Interviewer: Which surface of the target does this binder cover?

Designer: It covers an exposed strand and the loops nearby on a possible type I restriction enzyme specificity subunit from bacteria, perhaps just one domain of that protein. Every structure and binding outcome here comes from computation, with no experiment behind it.

Interviewer: The target sequence is: MNNEKRLVPKLRFPEFTHAWEQRKAKEIFISVSEKGFPHLPVLSASQEFGMIRRDDIGIDIKYDQKSTQTYKRVSPGQFVIHLRSFQGGFAWSDIEGITSPAYTIIDFKKKENHSSNFWKLIFTSSSFIKKLETVTYGIRDGRSISFSDFSDLRLFYSQIQEQQKIGTFFTALDRYITIHQRK

The starting design, a minibinder of 94 residues, is: QNSLKEPFSFTVDADRPSLEEYLKVVNEFILSEEQRKELIGLLESIVRAFREIGVSGPVEFDIDPGMTPEKLLKALRVIAAPLEEEARYLKEQQ

Here is the predicted structure of the unmutated complex.
Amino acid sequence: MNNEKRLVPKLRFPEFTHAWEQRKAKEIFISVSEKGFPHLPVLSASQEFGMIRRDDIGIDIKYDQKSTQTYKRVSPGQFVIHLRSFQGGFAWSDIEGITSPAYTIIDFKKKENHSSNFWKLIFTSSSFIKKLETVTYGIRDGRSISFSDFSDLRLFYSQIQEQQKIGTFFTALDRYITIHQRK
Amino acid sequence: QNSLKEPFSFTVDADRPSLEEYLKVVNEFILSEEQRKELIGLLESIVRAFREIGVSGPVEFDIDPGMTPEKLLKALRVIAAPLEEEARYLKEQQ
């Protein structure tokens, strides 16, 4: 099998030399749609913080729970394609809740092969956002991206051990920067 | 300095829009002209979305202490966006 192309980042942790894989998103991700959880907290997509509880943004809103019966469940480690995703990438979720039925929720086909923290970096990167522009067909502010559009994108990724190291490193770095910028 | 000292509440009722409620929010903060226009626009967008979704009656918005104009606008954008998207989704089902 001749998969050794130059599919590696220029900067790597030195212990990893295996070529990165390139596959279509549909080989890695599935769309999930679980409804009927109106008791779970409503989550909103934020470009800076991913999926966050609506009441954790400093404003709490209460209205008829019946309207959330059709909301989609989001679980920790999943990603959300929302209307403005081509501007800031996909939203990740570290928490459980429900969100707009207009969003597309994606999860890994084989969770053991992928790190959510790694894919969070990919899905919020400028190179990925530029890829999204090539498949957007919406006319309105914040173009709409379907799972079908996403599923045909070619994605580059490493083996799980490298994903985990990359994800852990940049998560720790991002937390350090955030804490010091708030001070 | 320009932050809310105590919890503050206001109501949005898509069946009975209220200029008085909008003014309560606008007057609670020291806002630039640009911030005021955006705040009102966001509240109007939420009202339209509630109407399209079919949310009836008053909806209470409870704002935590420490809120600033910048955080308020960010929070309202985060609230308005999914409501606008749900309203659009429901229209497309028709």

How do the two meet?

Designer: The binder's second strand pairs with the target strand through backbone hydrogen bonds. Binder Phe61, Met67 and several residues of the third helix gather around target Ile57, Ile59 and Ile61, and the far end of that helix reaches the target loops bearing Leu83 and Tyr103. Each step makes one mutation in the incumbent, the best design so far, and is judged against it.

Interviewer: What does Glu86Gly do, in the binder's third helix?

Designer: It is predicted to impair binding. Glu86 only grazes target Tyr71, yet with glycine the binder cannot be placed reliably. Glycine removes the side chain and tends to loosen a helix, and either effect could matter.

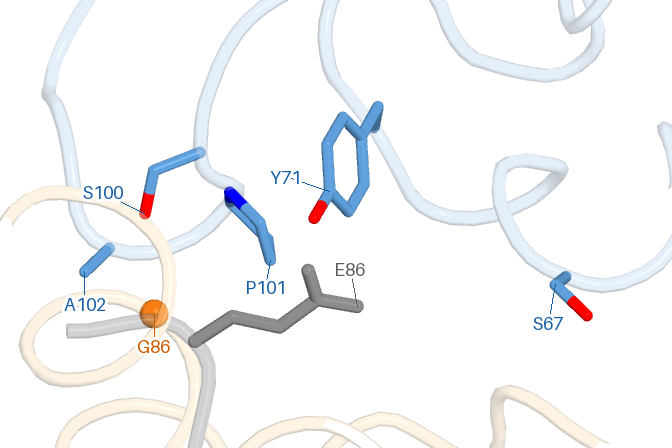
Glu86Gly is shown near target Tyr71 and Pro101, with the old side chain in gray, the new residue in orange and target residues in blue. Here and below, any dashes link polar atoms that lie close in one sampled model; the text goes by what most predictions agree on, which may be fewer bonds.

Interviewer: And Glu86Leu at the same position?

Designer: This too is predicted to impair binding, and the light touch on target Tyr71 gives way to an uncertain docking. Leucine suits a helix well, so helix loosening is unlikely to explain both results.

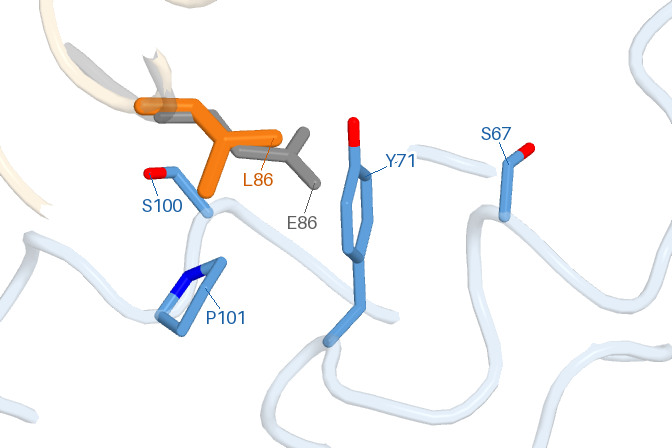
Glu86Leu is shown with target Ser67, Tyr71, Ser100 and Pro101.

Interviewer: What about Asp62Thr, in the binder's second strand?

Designer: Predicted binding is about the same. Threonine keeps the backbone hydrogen bond to target Asp60 and removes a negative charge close to that acid, while binder Glu60 gains a backbone bond to target Lys62. The repulsion apparently costs little, and the incumbent keeps Asp62.

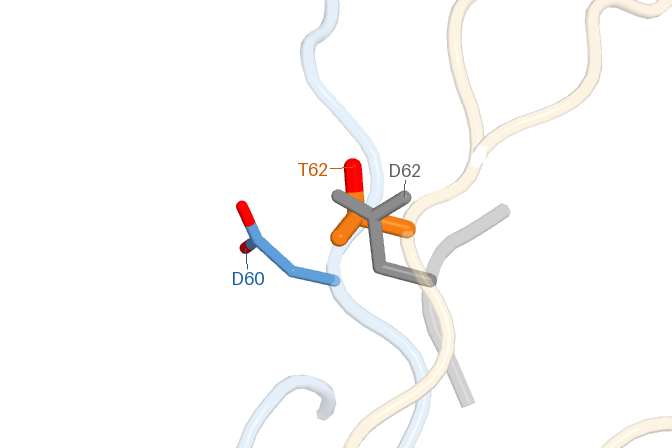
Asp62Thr is shown beside target Asp60.

Interviewer: Back in the third helix, how does Glu86Met fare?

Designer: It is predicted to impair binding severely. Where glutamate brushes target Tyr71, methionine leaves no dependable model of the complex. Glycine, leucine and methionine all lack the carboxylate, which suggests that this group matters, although the sparse starting contact does not explain so large a loss.

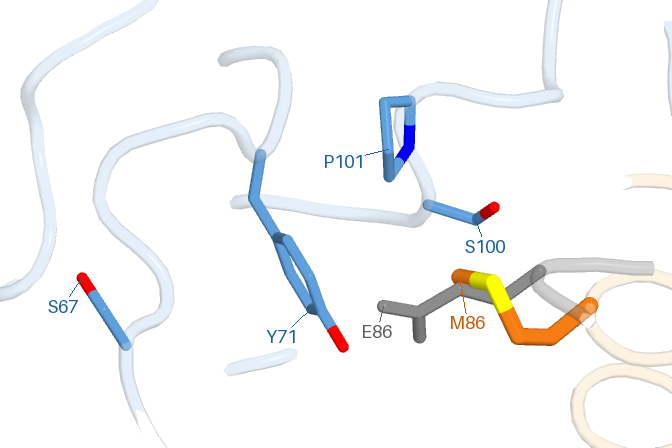
Glu86Met is shown among target Ser67, Tyr71, Ser100 and Pro101.

Interviewer: What happens with Met67Ala, in the loop after the binder's second strand?

Designer: The mutation is predicted to impair binding. Met67 rests against target Gly58 and Ile59, and the alanine variant has no well-defined placement. A lone methyl group probably cannot cover that patch.

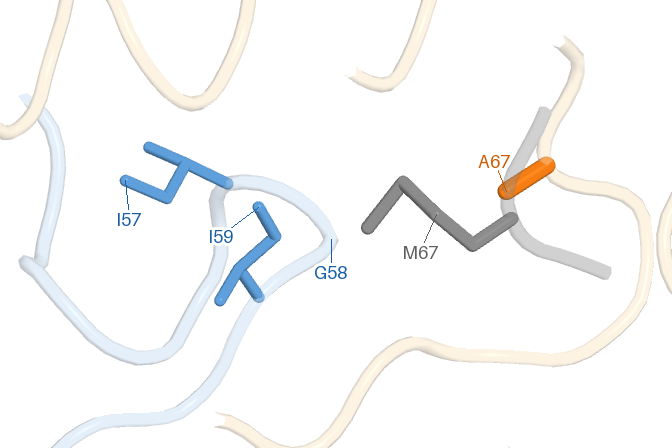
Met67Ala is shown with target Ile57, Gly58 and Ile59.

Interviewer: And Met67Thr?

Designer: Threonine is also predicted to impair binding, again without a trustworthy docking. Both replacements are shorter than methionine, so I infer that its long, flexible, nonpolar reach toward target Gly58 and Ile59 is useful.

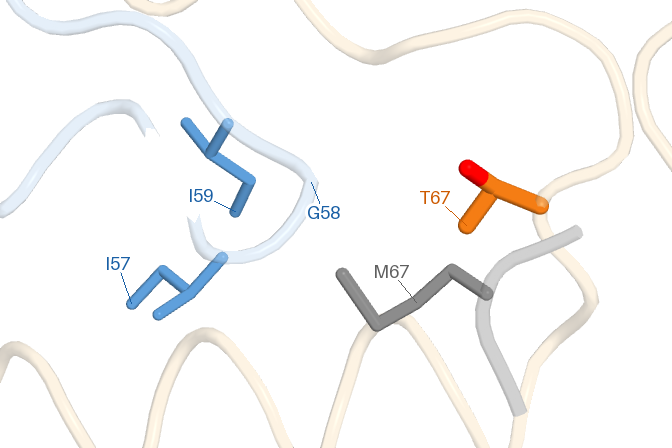
Met67Thr is shown near target Ile57, Gly58 and Ile59.

Interviewer: What does Phe61Ser do, in the binder's second strand?

Designer: It is predicted to impair binding. The phenyl ring lies against target Ile59 and Ile61, whereas the serine variant cannot be positioned with confidence. A small polar side chain would be a poor cover for those isoleucines.

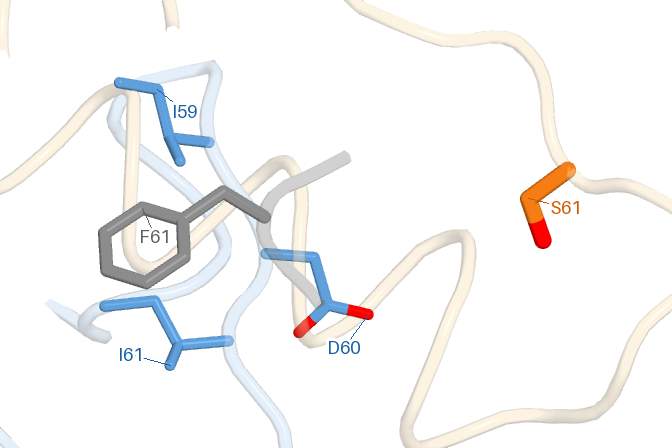
Phe61Ser is laid onto the earlier design's pose, beside target Ile59, Asp60 and Ile61.

Interviewer: How about Val12Ile, in the binder's first strand?

Designer: Binding is predicted to be essentially unchanged. Neither side chain makes lasting contact with the target. Elsewhere, target Lys62 gains a backbone hydrogen bond with binder Glu60 and a salt bridge with binder Asp62, while binder Glu85 loses its bond to the backbone of target Leu83. Val12 stays.

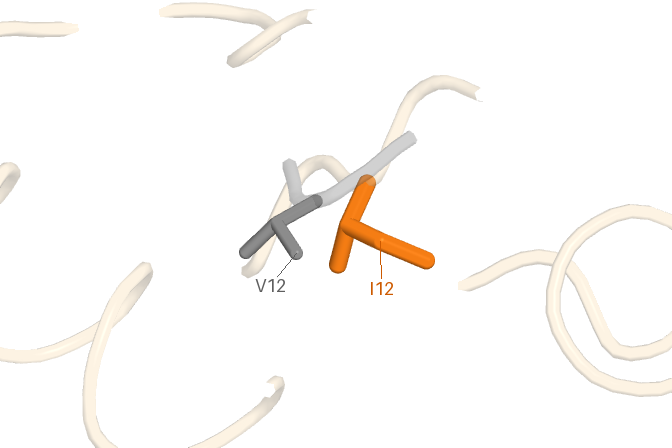
Val12Ile is shown with no target residue close enough to draw.

Interviewer: What follows from Ala75Tyr, in the third helix?

Designer: This step is predicted to impair binding greatly. Ala75 nestles against target Ile57 and Ile59, and with tyrosine no reliable arrangement emerges. The helix probably lies too close to the target here to admit a large ring.

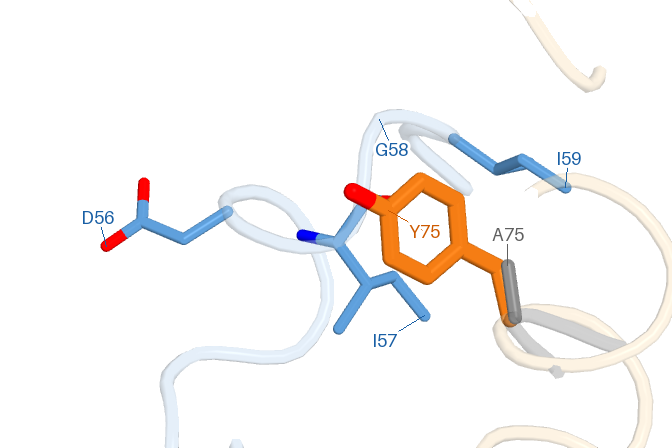
Ala75Tyr is laid onto the earlier design's pose, near target Ile57, Gly58 and Ile59.

Interviewer: And Glu85Tyr, farther along that helix?

Designer: That is predicted to impair binding. Glu85 touches target Leu83 and Tyr103, hydrogen bonding to the backbone of the first and to the second as well. The variant's placement is uncertain, perhaps because a bulky phenol cannot reproduce those bonds. The starting design is still the incumbent.

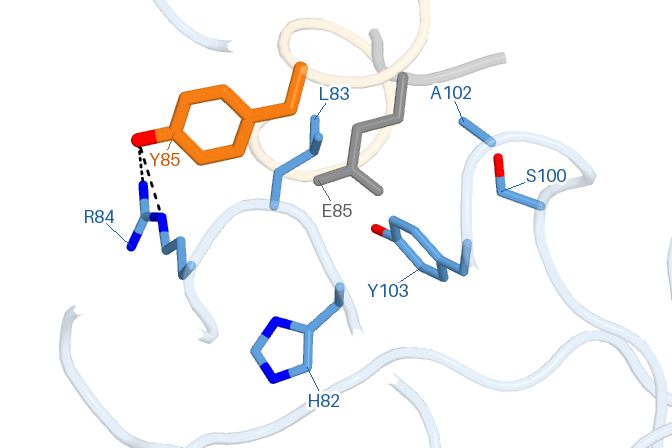
Glu85Tyr is shown with target Leu83, Arg84 and Tyr103.

Interviewer: What about Val78His, in the same helix?

Designer: It is predicted to improve binding, and the variant becomes the incumbent. Valine contacts only target Ile57, while histidine keeps that contact and extends to target Ser44 and Ser46. A larger, polar ring plausibly suits this border between a hydrophobic patch and small hydroxyl side chains.

Other contacts shift too. Binder Glu60 gains a backbone bond, and binder Asp62 a salt bridge, with target Lys62. The salt bridges from binder Lys74 to target Glu48 and from binder Glu84 to target Arg84 disappear, as does the bond from binder Glu85 to the backbone of target Leu83.

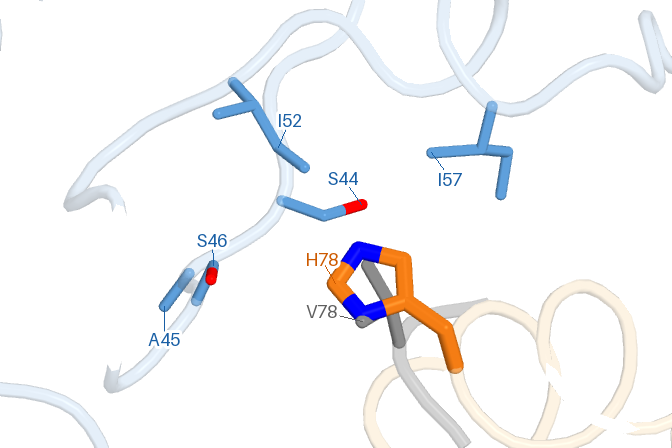
Val78His is shown near target Ser44, Ala45, Ser46 and Ile57.

Interviewer: With His78 in place, what does Pro82Glu do, one turn along the helix?

Designer: It is predicted to improve binding by a wide margin, and it is carried forward with His78. Proline scarcely reaches target Tyr103. Glutamate lies against target Ser44 and Tyr103 and hydrogen bonds to both, as well as to the backbone of target Ala45. Hydroxyls and a backbone amide are natural partners for a carboxylate, and removing proline may also steady the helix.

Binder His78 adjusts, gaining a hydrogen bond to the backbone of target Ala45 and giving up its packing against target Ser44 and Ile57. Binder Ala75 also loses touch with that isoleucine.

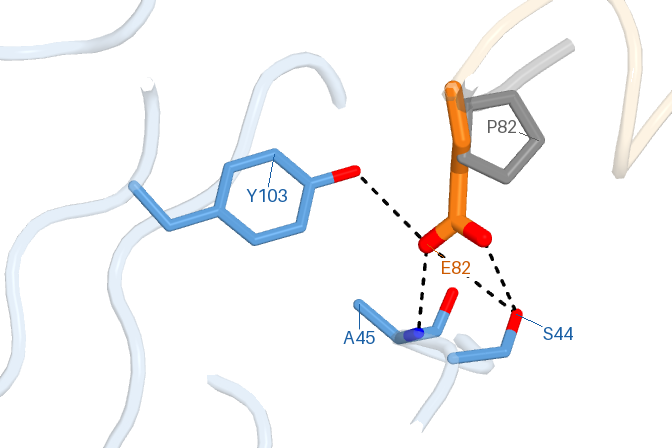
Pro82Glu is shown with target Ser44, Ala45 and Tyr103.

Interviewer: How does Glu82Thr compare with that incumbent?

Designer: It is predicted to impair binding sharply. Threonine just skims target Ser44 and makes none of glutamate's hydrogen bonds. Binder Glu86 also loses the hold it has in the incumbent, a hydrogen bond to target Tyr71 and packing against Tyr71 and Pro101. Binder His78 regains its earlier packing and Lys74 its salt bridge, without making up the difference. Since threonine is not proline either, glutamate's reach and bonding look important in themselves.

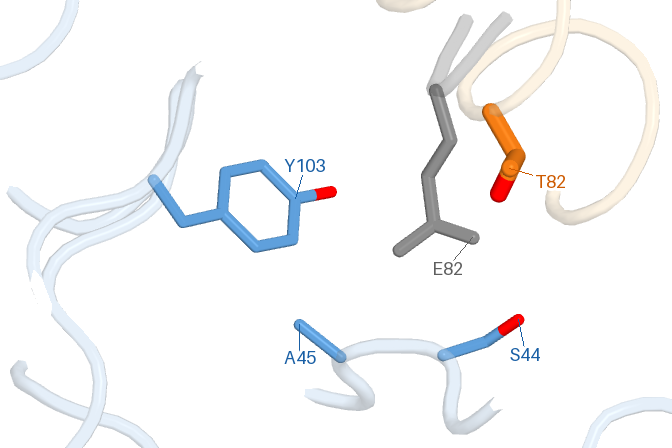
Glu82Thr is shown beside target Ser44, Ala45 and Tyr103.

Interviewer: What happens with Glu60Asn, in the binder's second strand?

Designer: Predicted binding holds about level. Asparagine keeps the backbone hydrogen bond to target Lys62 but no longer leans on that residue, and binder Glu85 picks up contact with target Tyr103. The incumbent stands.

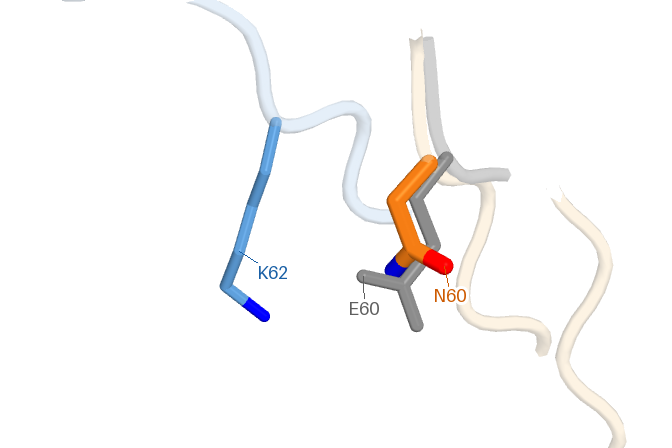
Glu60Asn is shown next to target Lys62.

Interviewer: And Asp64Leu, in the loop just past that strand?

Designer: It makes no appreciable difference to predicted binding. Both side chains leave the contact and backbone bond with target Gly58 in place. Leucine also touches target Asp55, but a nonpolar group probably gains little beside an acid, and Asp64 is retained.

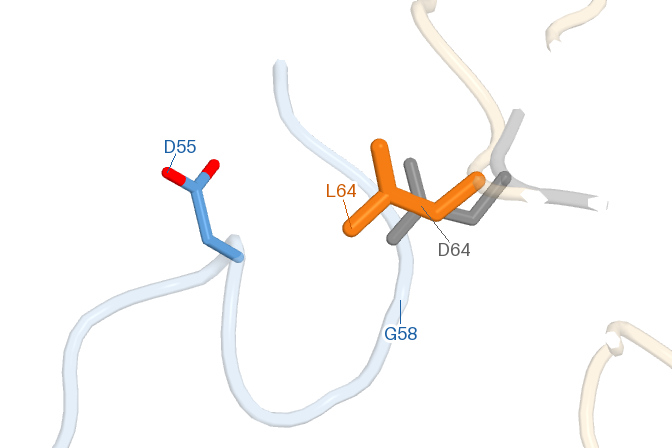
Asp64Leu is shown with target Asp55 and Gly58.

Interviewer: What does Glu60Gln do in the binder's second strand?

Designer: Binding is predicted to stay much the same, so Glu60 remains. Like asparagine, glutamine loses the packing against target Lys62 and preserves the backbone bond. This position seems to work through its main chain, with little need for a charge.

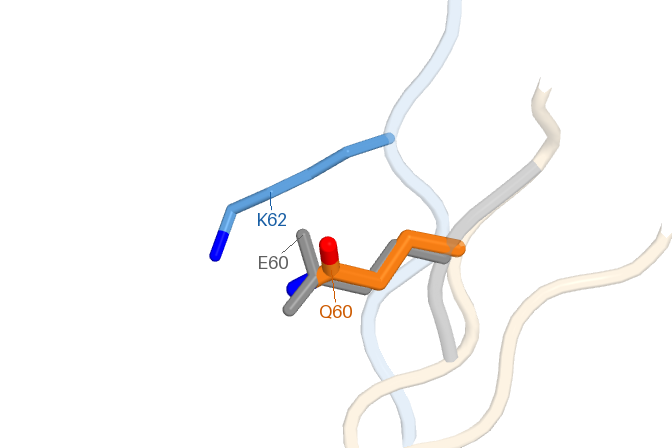
Glu60Gln is shown beside target Lys62.

Interviewer: How about Glu92Asp, near the end of the third helix?

Designer: The step is predicted to be neutral for binding and is not kept. Glu92 has only a glancing contact with target Arg143, and the shorter aspartate has no consistent contact at all. Binder Glu85 again gains contact with target Tyr103, with no evident benefit.

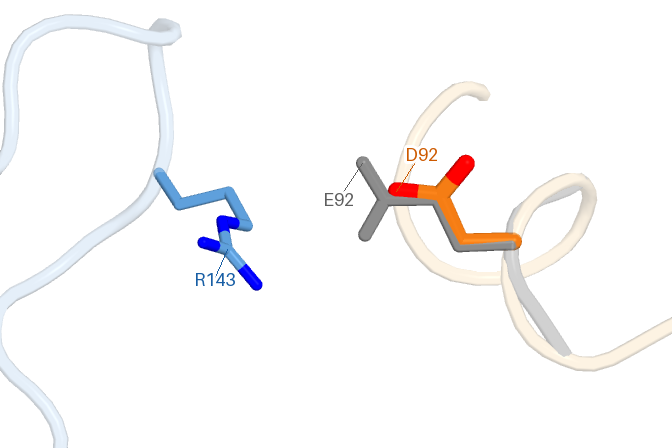
Glu92Asp is shown near target Arg143.

Interviewer: Which design comes out best overall?

Designer: The one carrying Val78His and Pro82Glu, which together are predicted to improve binding greatly over the start, with a confidently modelled interface. Its sequence is: QNSLKEPFSFTVDADRPSLEEYLKVVNEFILSEEQRKELIGLLESIVRAFREIGVSGPVEFDIDPGMTPEKLLKALRHIAAELEEEARYLKEQQ

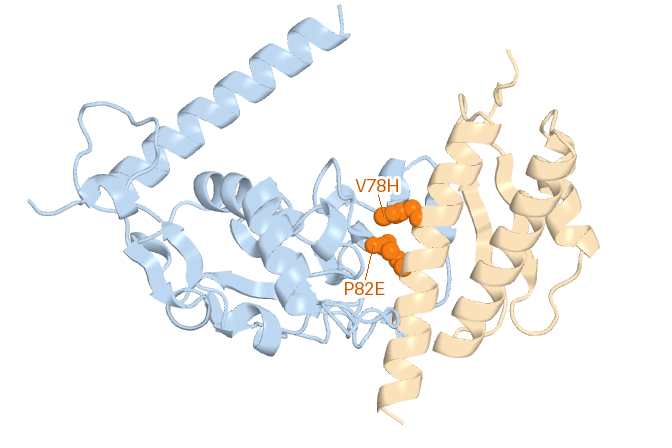
The whole final complex is shown with the target in pale blue, the binder in pale orange and the side chains changed by Val78His and Pro82Glu as orange spheres.

Interviewer: So what does this target want from a binder?

Designer: The predictions favor backbone pairing from binder positions 60, 62 and 64 to target Lys62, Asp60 and Gly58, with some freedom in the side chains. Alongside that, they favor nonpolar cover for the target stretch from Gly58 to Ile61: an aromatic ring at binder position 61, a long methionine at 67 and a small alanine at 75. Binder Leu72, Leu76 and Ile79 join this patch, though no step tests them.

On the polar surface, they favor histidine at binder position 78 and especially glutamate at 82, which between them hydrogen bond to target Ser44, Ala45 and Tyr103. Glutamate is also preferred at binder positions 85 and 86, by target Leu83 and Tyr71. The binder changes they advise against are shrinking 61 or 67, putting tyrosine at 75 or 85, using proline or threonine at 82, and trading Glu86 for glycine or a nonpolar side chain.